Side-chain lessons from a minibinder against a Fomitopsidaceae Mss4-like protein

The binder covered a surface of this Mss4-like protein made of a helix, the proline-rich loop leading into it, and a nearby exposed strand edge. The 71-residue starting design laid its third strand along that edge, while its sheet and first helix rested against the target helix.

Target sequence: MRRELHRHALAASEPVAPPNVPAGLWEALQRSAITRNRAVGRALAAFPNGAQDLAVDEGQGTLRNKHDLLCPRSGCGSVILKSGIAALVERMSMVLEPPEHTAATLLPPLPVPPGTMNWWFITPNAMAFENIGFSKGVISEGTLSTGKRLKLLSCADCDLGPLGWCEEGGSEFWLACSRVSYRE

Starting binder: MEPRFHEVAVAGNEAVILYLMYNPEHPELSKYVVAPFRREEDPEVYDLIAKIVKDTEKDGRPRMEEYLSKL

This is the structural model for those sequences.
């Protein structure tokens, strides 16, 4: 049997700087974002019956988003999720903003827990999104029964958020129905 | 913020990029961006990603799925 005495941890060389996205690709991504940002949508408040007007039963009792979900920032309208991907789920609200940011000015406030709200539920991984940004894991253990950190979701094109959340390392993603707009 | 570090992959008619939008003044505010591009919807981005994969991938195995499982 081979014995390995003491192996010093190899210093993980942090790269001096990660390589940039190639310039030609970056320019194409920016042009693509402009095209995505031409979508026009309506806010949840414009629907008389709320989230129920925005879901369709696919025949097995799962209600799916009827419309593409857009970044709600005026002038952005980036497509975050195509129609038919998310499930409408009512569950307890979450505190998404850090305590020092209790007044989110661009996004509707969420009900205070244990109040409930409607969420768009997405699986099985981030490839389901058309574009999405993920924060570094945040310390919000008081709001998760699992004790895990949250990652906050944002628009990848304009950085508006938090639009929703997922658990760090998780495969389940939640968008607040009030924090996206709905493509006409 | 500035785009750094990227991974690309192609599977059939889908291409995907993962990159870090790095915030040098507040690194904790940096975020990862994941975006798919379908050939029929955005051929310009798809073709550029496909060319990068062809030109740089020596072992033919993208790391994207492994990285996504750790987000």
């Amino acid at each position: 049997m081979r014995r390995e005495l003491h192996r010093h941890a190899l210093a993980a060389s942090e790269p001096v700087a990660p390589p940039n996205v190639p310039a030609g690709l970056w320019e194409a991504l920016q042009r693509s974002a402009i095209t995505r940002n031409r979508a026009v949508g309506r806010a949840l408040a414009a629907f008389p019956n709320g989230a129920q007007d925005l879901a369709v039963d696919e025949g097995q009792g799962t209600l799916r988003n009827k419309h593409d979900l857009l970044c709600p920032r005026s002038g952005c309208g980036s497509v975050i999720l195509k129609s038919g991907i998310a499930a409408l789920v009512e569950r307890m609200s979450m505190v998404l903003e850090p305590p020092e940011h209790t007044a989110a000015t661009l996004l509707p406030p969420l009900p205070v827990p244990p109040g409930t709200m409607n969420w768009w539920f997405i699986t099985p991984n981030a490839m389901a999104f058309e574009n999405i940004g993920f924060s570094k894991g945040v310390i919000s253990e008081g709001t998760l029964s699992t004790g895990k950190r949250l990652k906050l979701l944002s628009c990848a094109d304009c950085d508006l958020g938090p639009l929703g959340w997922c658990e760090e390392g998780g495969s389940e993603f939640w968008l607040a129905c009030s924090r996206v707009s709905y493509r006409e | 913020m500035e785009p750094r570090f990227h991974e690309v992959a192609v599977a059939g008619n889908e291409a995907v990029i993962l990159y870090l939008m790095y915030n040098p003044e507040h690194p904790e505010l940096s975020k990862y961006v994941v975006a798919p591009f379908r050939r029929e919807e955005d051929p310009e981005v798809y073709d550029l990603i496909a060319k990068i994969v062809k030109d740089t991938e020596k072992d033919g195995r993208p790391r994207m799925e492994e990285y996504l499982s750790k987000l």

Nothing here was measured: the structures are predictions, and every verdict on binding was inferred from them. Each candidate carried one binder mutation and was compared with the parent, meaning the best design up to that point.

1. E44→K reversed a charge on the binder's first helix, where the glutamate packed against target A28 and formed a salt bridge with target R31. Predicted binding was essentially unchanged, and the parent stayed. The lysine found no lasting partner, which suggests that this salt bridge was dispensable.

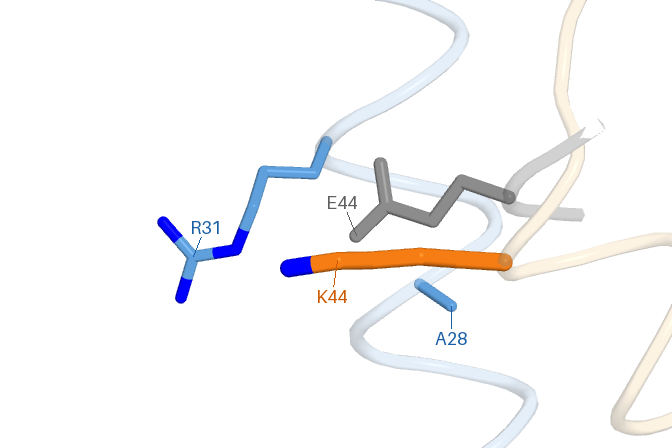
E44→K beside target A28 and R31, with the old side chain in gray, the new one in orange and target residues in blue. These views use one predicted model apiece and draw its polar contacts as dashes; a bond that most other predictions lack is treated as absent in the text.

2. I17→Y put an aromatic ring on the second strand, in place of an isoleucine touching target L29. The modelled interface deteriorated. Tyrosine reached both L25 and L29 on the target, but the binder shifted and its P36 lost contact with target F129. The ring probably needed more room than this spot offered.

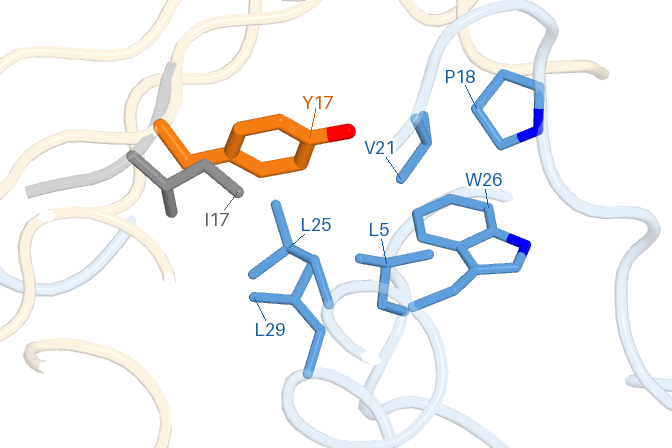
I17→Y with target L25, W26 and L29 among the residues drawn.

3. V34→L lengthened a third-strand residue that packed on target A126 and M127 and paired, backbone to backbone, with target I132. This was a better predicted binder and became the parent. Leucine kept the same partners, so the contacts alone do not explain the gain. Its extra carbon may have filled the hydrophobic space more snugly.

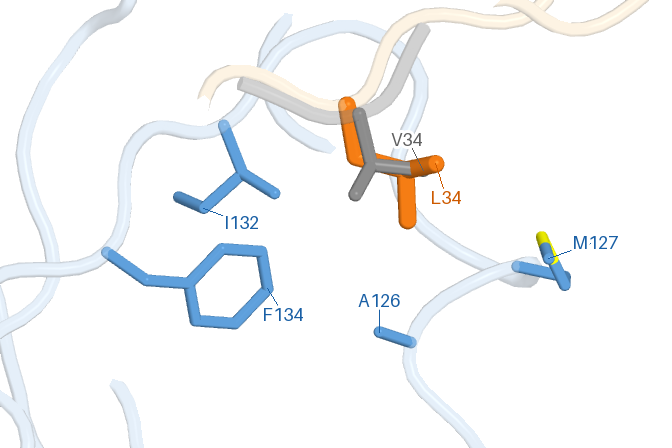
V34→L among target A126, M127, I132 and F134.

4. Y67→I replaced a second-helix tyrosine that had no steady contact with the target. The candidate was about as likely to bind as the parent, by the model, and was not kept. Isoleucine also stayed clear of the target. Elsewhere, binder E14 and P36 picked up target M127 and binder L68 reached target N125, while P36 lost target E130, to no net effect.

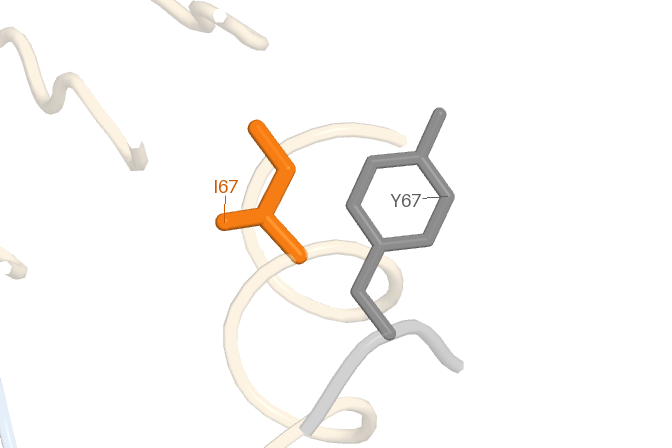
Y67→I, with the old binder laid onto the new pose and no target residue close enough to draw.

5. V45→W introduced the largest side chain where a first-helix valine sat against target A28 and L29. The mutation was predicted to diminish binding sharply. Tryptophan kept both contacts and added target S32, but the pose moved. Binder D42 lost its hydrogen bond to S32, and binder E44 lost target A28 and R31. The ring likely wedged the two helices out of their fit.

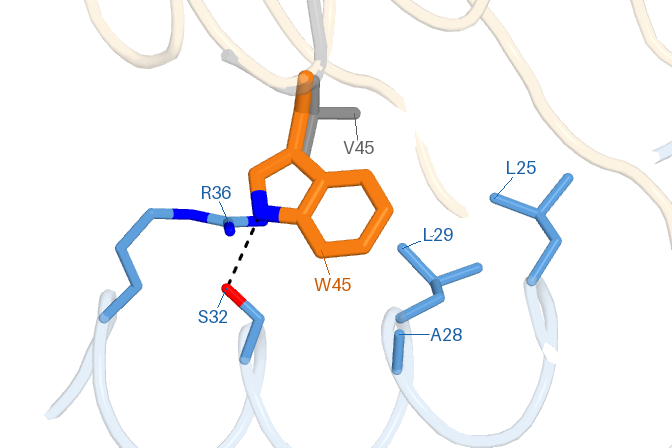
V45→W facing target L25, A28, L29, S32 and R36.

6. V45→R tried a long, charged side chain at the same contact with target A28 and L29. The result was a much poorer predicted binder. Arginine packed on both residues and hydrogen-bonded to their backbone, but brought its positive charge near target R36. Despite some new packing elsewhere, the D42 and E44 contacts with target S32 and A28 disappeared again. Both substitutions point to a site suited to something small and nonpolar.

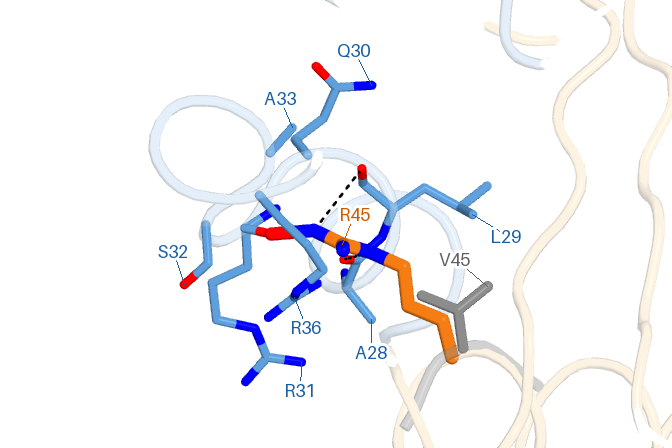
V45→R beside the target stretch from A28 to A33, and target R36.

7. E41→Y removed a binder loop glutamate that formed a salt bridge with target K82. By the model, this candidate was far less likely to bind. It could not be placed on the target with confidence, so its contacts cannot be interpreted. Losing the negative charge or accommodating the ring could each have been responsible.

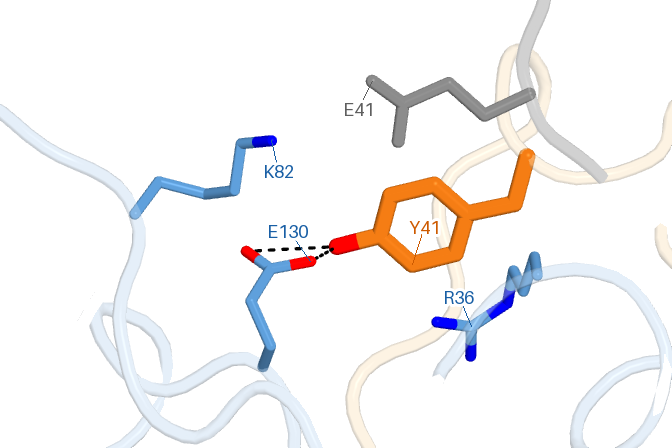
E41→Y near target R36, K82 and E130.

8. F37→L shrank a third-strand phenylalanine that rested on target L29. The modelled interface deteriorated badly. Leucine only grazed target L29, S32 and R36, the pose shifted, and binder K31 came away from target F134. Being hydrophobic was apparently not enough without the reach and broad face of the ring.

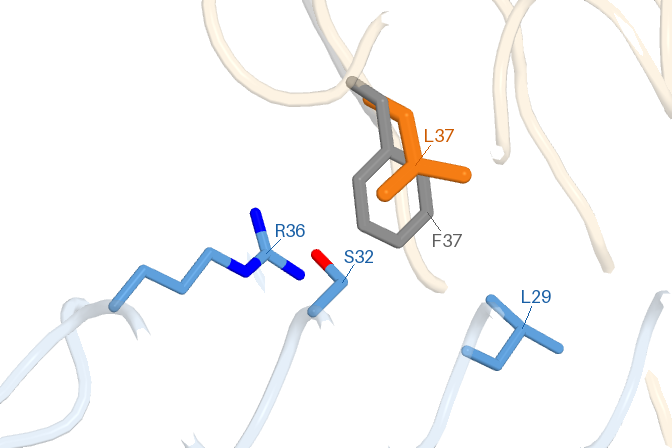
F37→L opposite target L29, S32 and R36.

9. R63→L exchanged a charged second-helix residue, which made no lasting target contact, for a nonpolar one. The modelled interface neither improved nor deteriorated, so the parent was retained. Leucine made no contact either and presumably had nothing on the target to bury itself against.

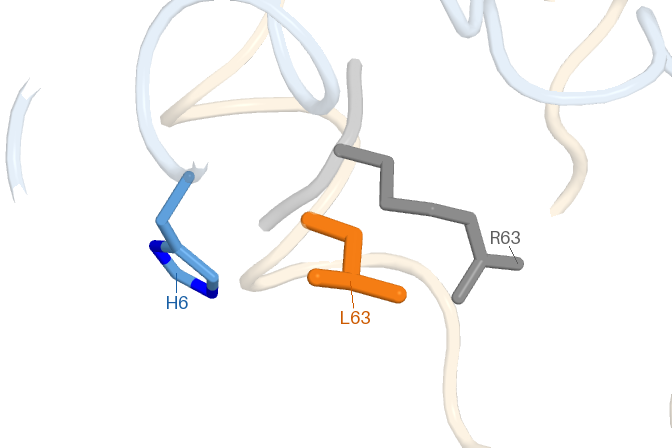
R63→L with target H6.

10. R4→L altered the first strand, where arginine lay along target A17 and P18. This was predicted to diminish binding. Leucine merely brushed A17, P18 and P19 of that loop, and binder F5 lost P18. Farther away, binder K31 lost target F134 and S154 while gaining a hydrogen bond to the backbone of target C155. Arginine's long stem may have covered the loop better than a short, branched chain could.

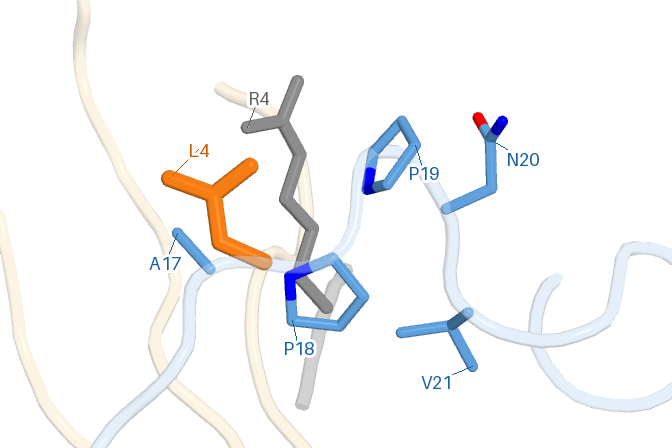
R4→L along the target loop from A17 to V21.

11. L48→P placed proline in the first helix, at a leucine that packed against target L25. The candidate was much less likely to bind, by the model. Proline hardly reached L25, the binder moved, and its E44 lost target A28. Proline lacks the amide hydrogen needed for helical hydrogen bonding, so distortion probably compounded the lost packing.

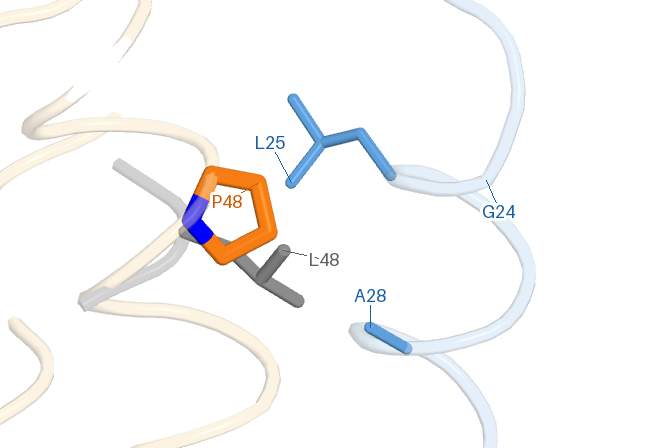
L48→P next to target G24, L25 and A28.

12. P3→F enlarged a first-strand residue that touched target V21 and W26. It gave a poorer predicted binder. Phenylalanine packed on target P18 and W26 and made a backbone hydrogen bond with target V16, but it left V21. The pose shifted, with binder F5 losing target P18 and binder K31 losing target F134. The new contacts seem to have come at the expense of the overall fit.

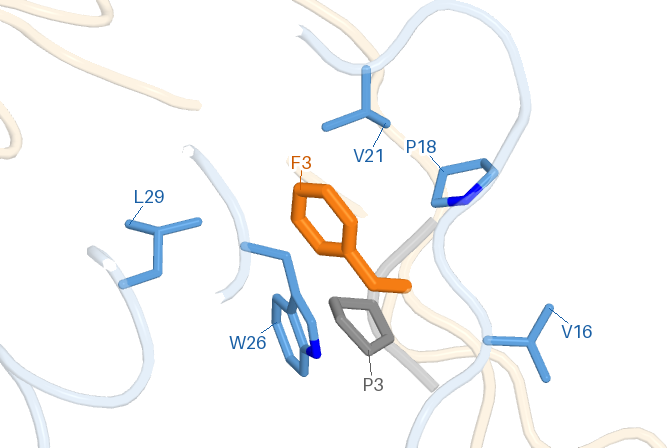
P3→F among target V16, P18, V21, W26 and L29.

13. P3→K put a flexible, charged chain at that same contact with target V21 and W26. Predicted binding held level, and the parent stayed. Lysine retained only W26, while binder F5 traded target P18 for P19 and W26. Proline was evidently not required, and lysine may have bent aside where the rigid phenyl ring could not.

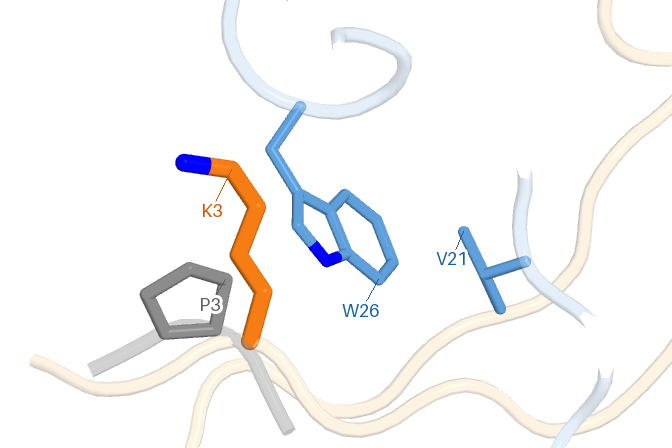
P3→K beside target V21 and W26.

14. F37→G removed the side chain that packed on target L29 altogether. The mutation was predicted to diminish binding greatly, and no reliable placement emerged. Together with the leucine result, this suggests that the position needed substantial bulk. Glycine may also have loosened the strand.

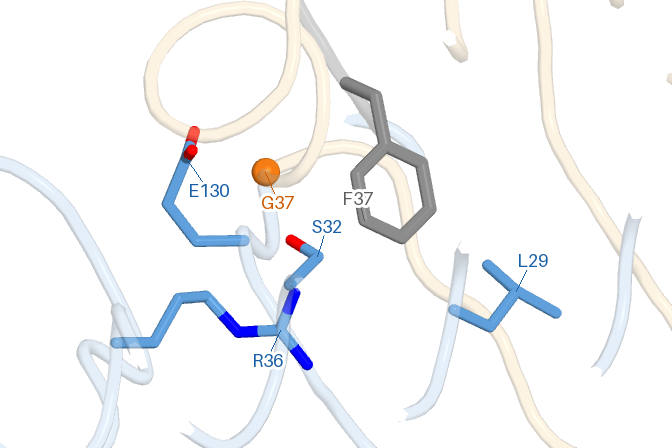
F37→G laid onto the parent's pose, with target L29, S32, R36 and E130.

15. E44→D kept the negative charge but shortened the side chain that reached target A28 and R31. The modelled interface deteriorated. Aspartate held neither contact, and binder F5 lost target P18. Since lysine had given up A28 and R31 without penalty, the broken salt bridge is an insufficient explanation. Aspartate's weaker tendency to form a helix could account for the difference.

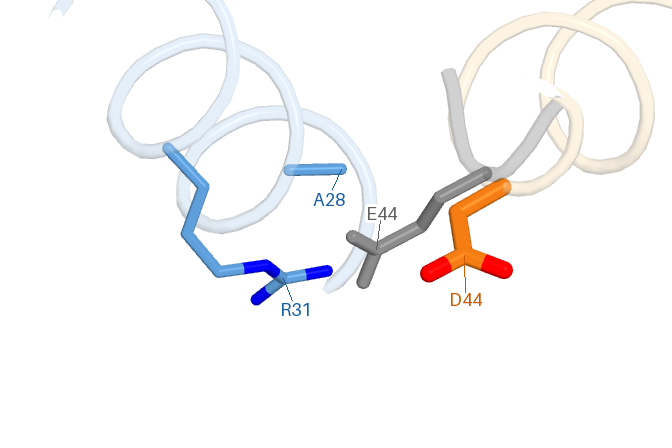
E44→D opposite target A28 and R31.

16. P36→R replaced a third-strand proline that packed on target F129 and E130. The modelled interface improved greatly, and this candidate became the parent. The new arginine formed a salt bridge with target E130, packed against it and paired with its backbone. It also hydrogen-bonded to the backbone of target M127 and, through its own backbone, to the target's R36. Elsewhere, binder F5, Y19 and Y32 gained packing on target W26, L29 and F134, respectively, though F5 left P18. Replacing proline probably helped twice, by freeing an amide to extend the strand pairing and by placing a positive charge beside an acid.

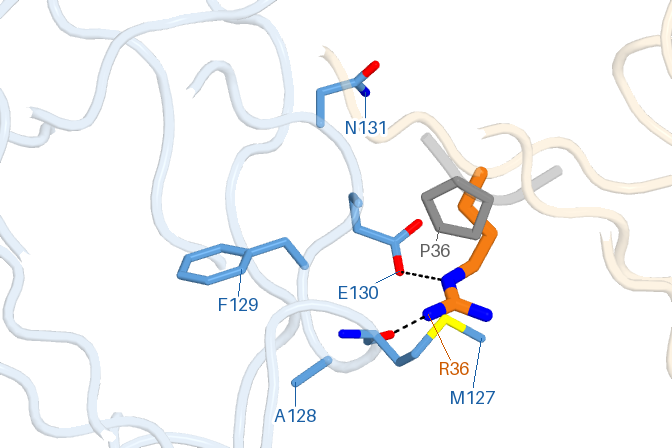
P36→R against the target segment from M127 to N131.

17. E66→F swapped a second-helix glutamate with no steady target contact for an aromatic residue. The candidate was neither a better nor a poorer predicted binder and was not carried forward. Phenylalanine did not engage the target either, so its hydrophobic surface apparently went unused.

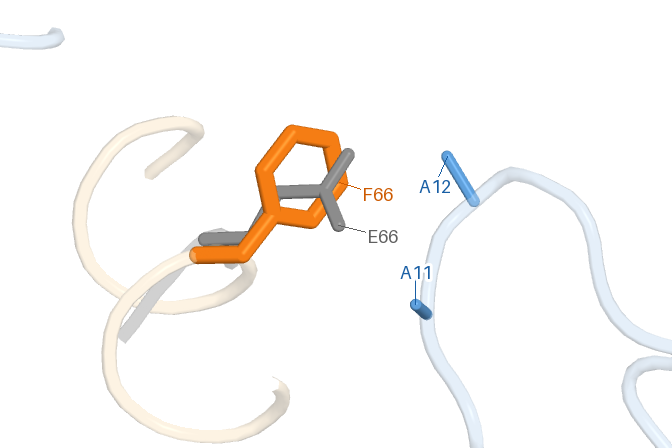
E66→F with target A11 and A12.

The best design was candidate 16, carrying V34→L + P36→R. It was a far better predicted binder than the starting design, and its interface was modelled with confidence.

Final binder: MEPRFHEVAVAGNEAVILYLMYNPEHPELSKYVLARFRREEDPEVYDLIAKIVKDTEKDGRPRMEEYLSKL

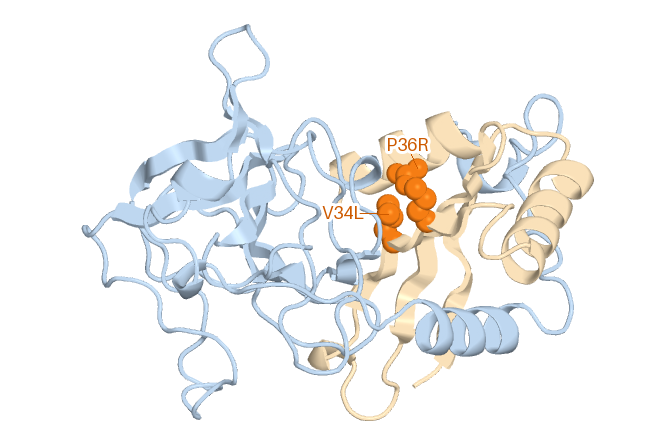
The final complex, with the target in pale blue, the binder in pale orange and the side chains that differ from the start as orange spheres.

Against this target, the predictions favored an extended strand pairing, with binder positions 32, 34 and 36 hydrogen-bonded to the backbone of target F134, I132 and E130. Position 34 did better with leucine than valine against target A126 and M127. Position 36 did best with arginine, which offered target E130 both a backbone amide and a positive charge.

Along the target helix, they favored closely fitted hydrophobic residues: binder F37 and I17 on target L29, a compact V45 against target A28 and L29, and L48 on target L25. Binder R4 and E41 were also worth keeping, although the salt bridge from E41 to target K82 was not a steady feature of the final model. The changes to avoid were extra bulk at 17 or 45, phenylalanine at 3, a smaller side chain at 37, aspartate at 44 and proline at 48. Hydrophobic substitutions at 63, 66 and 67, which did not reach the target, brought no predicted benefit.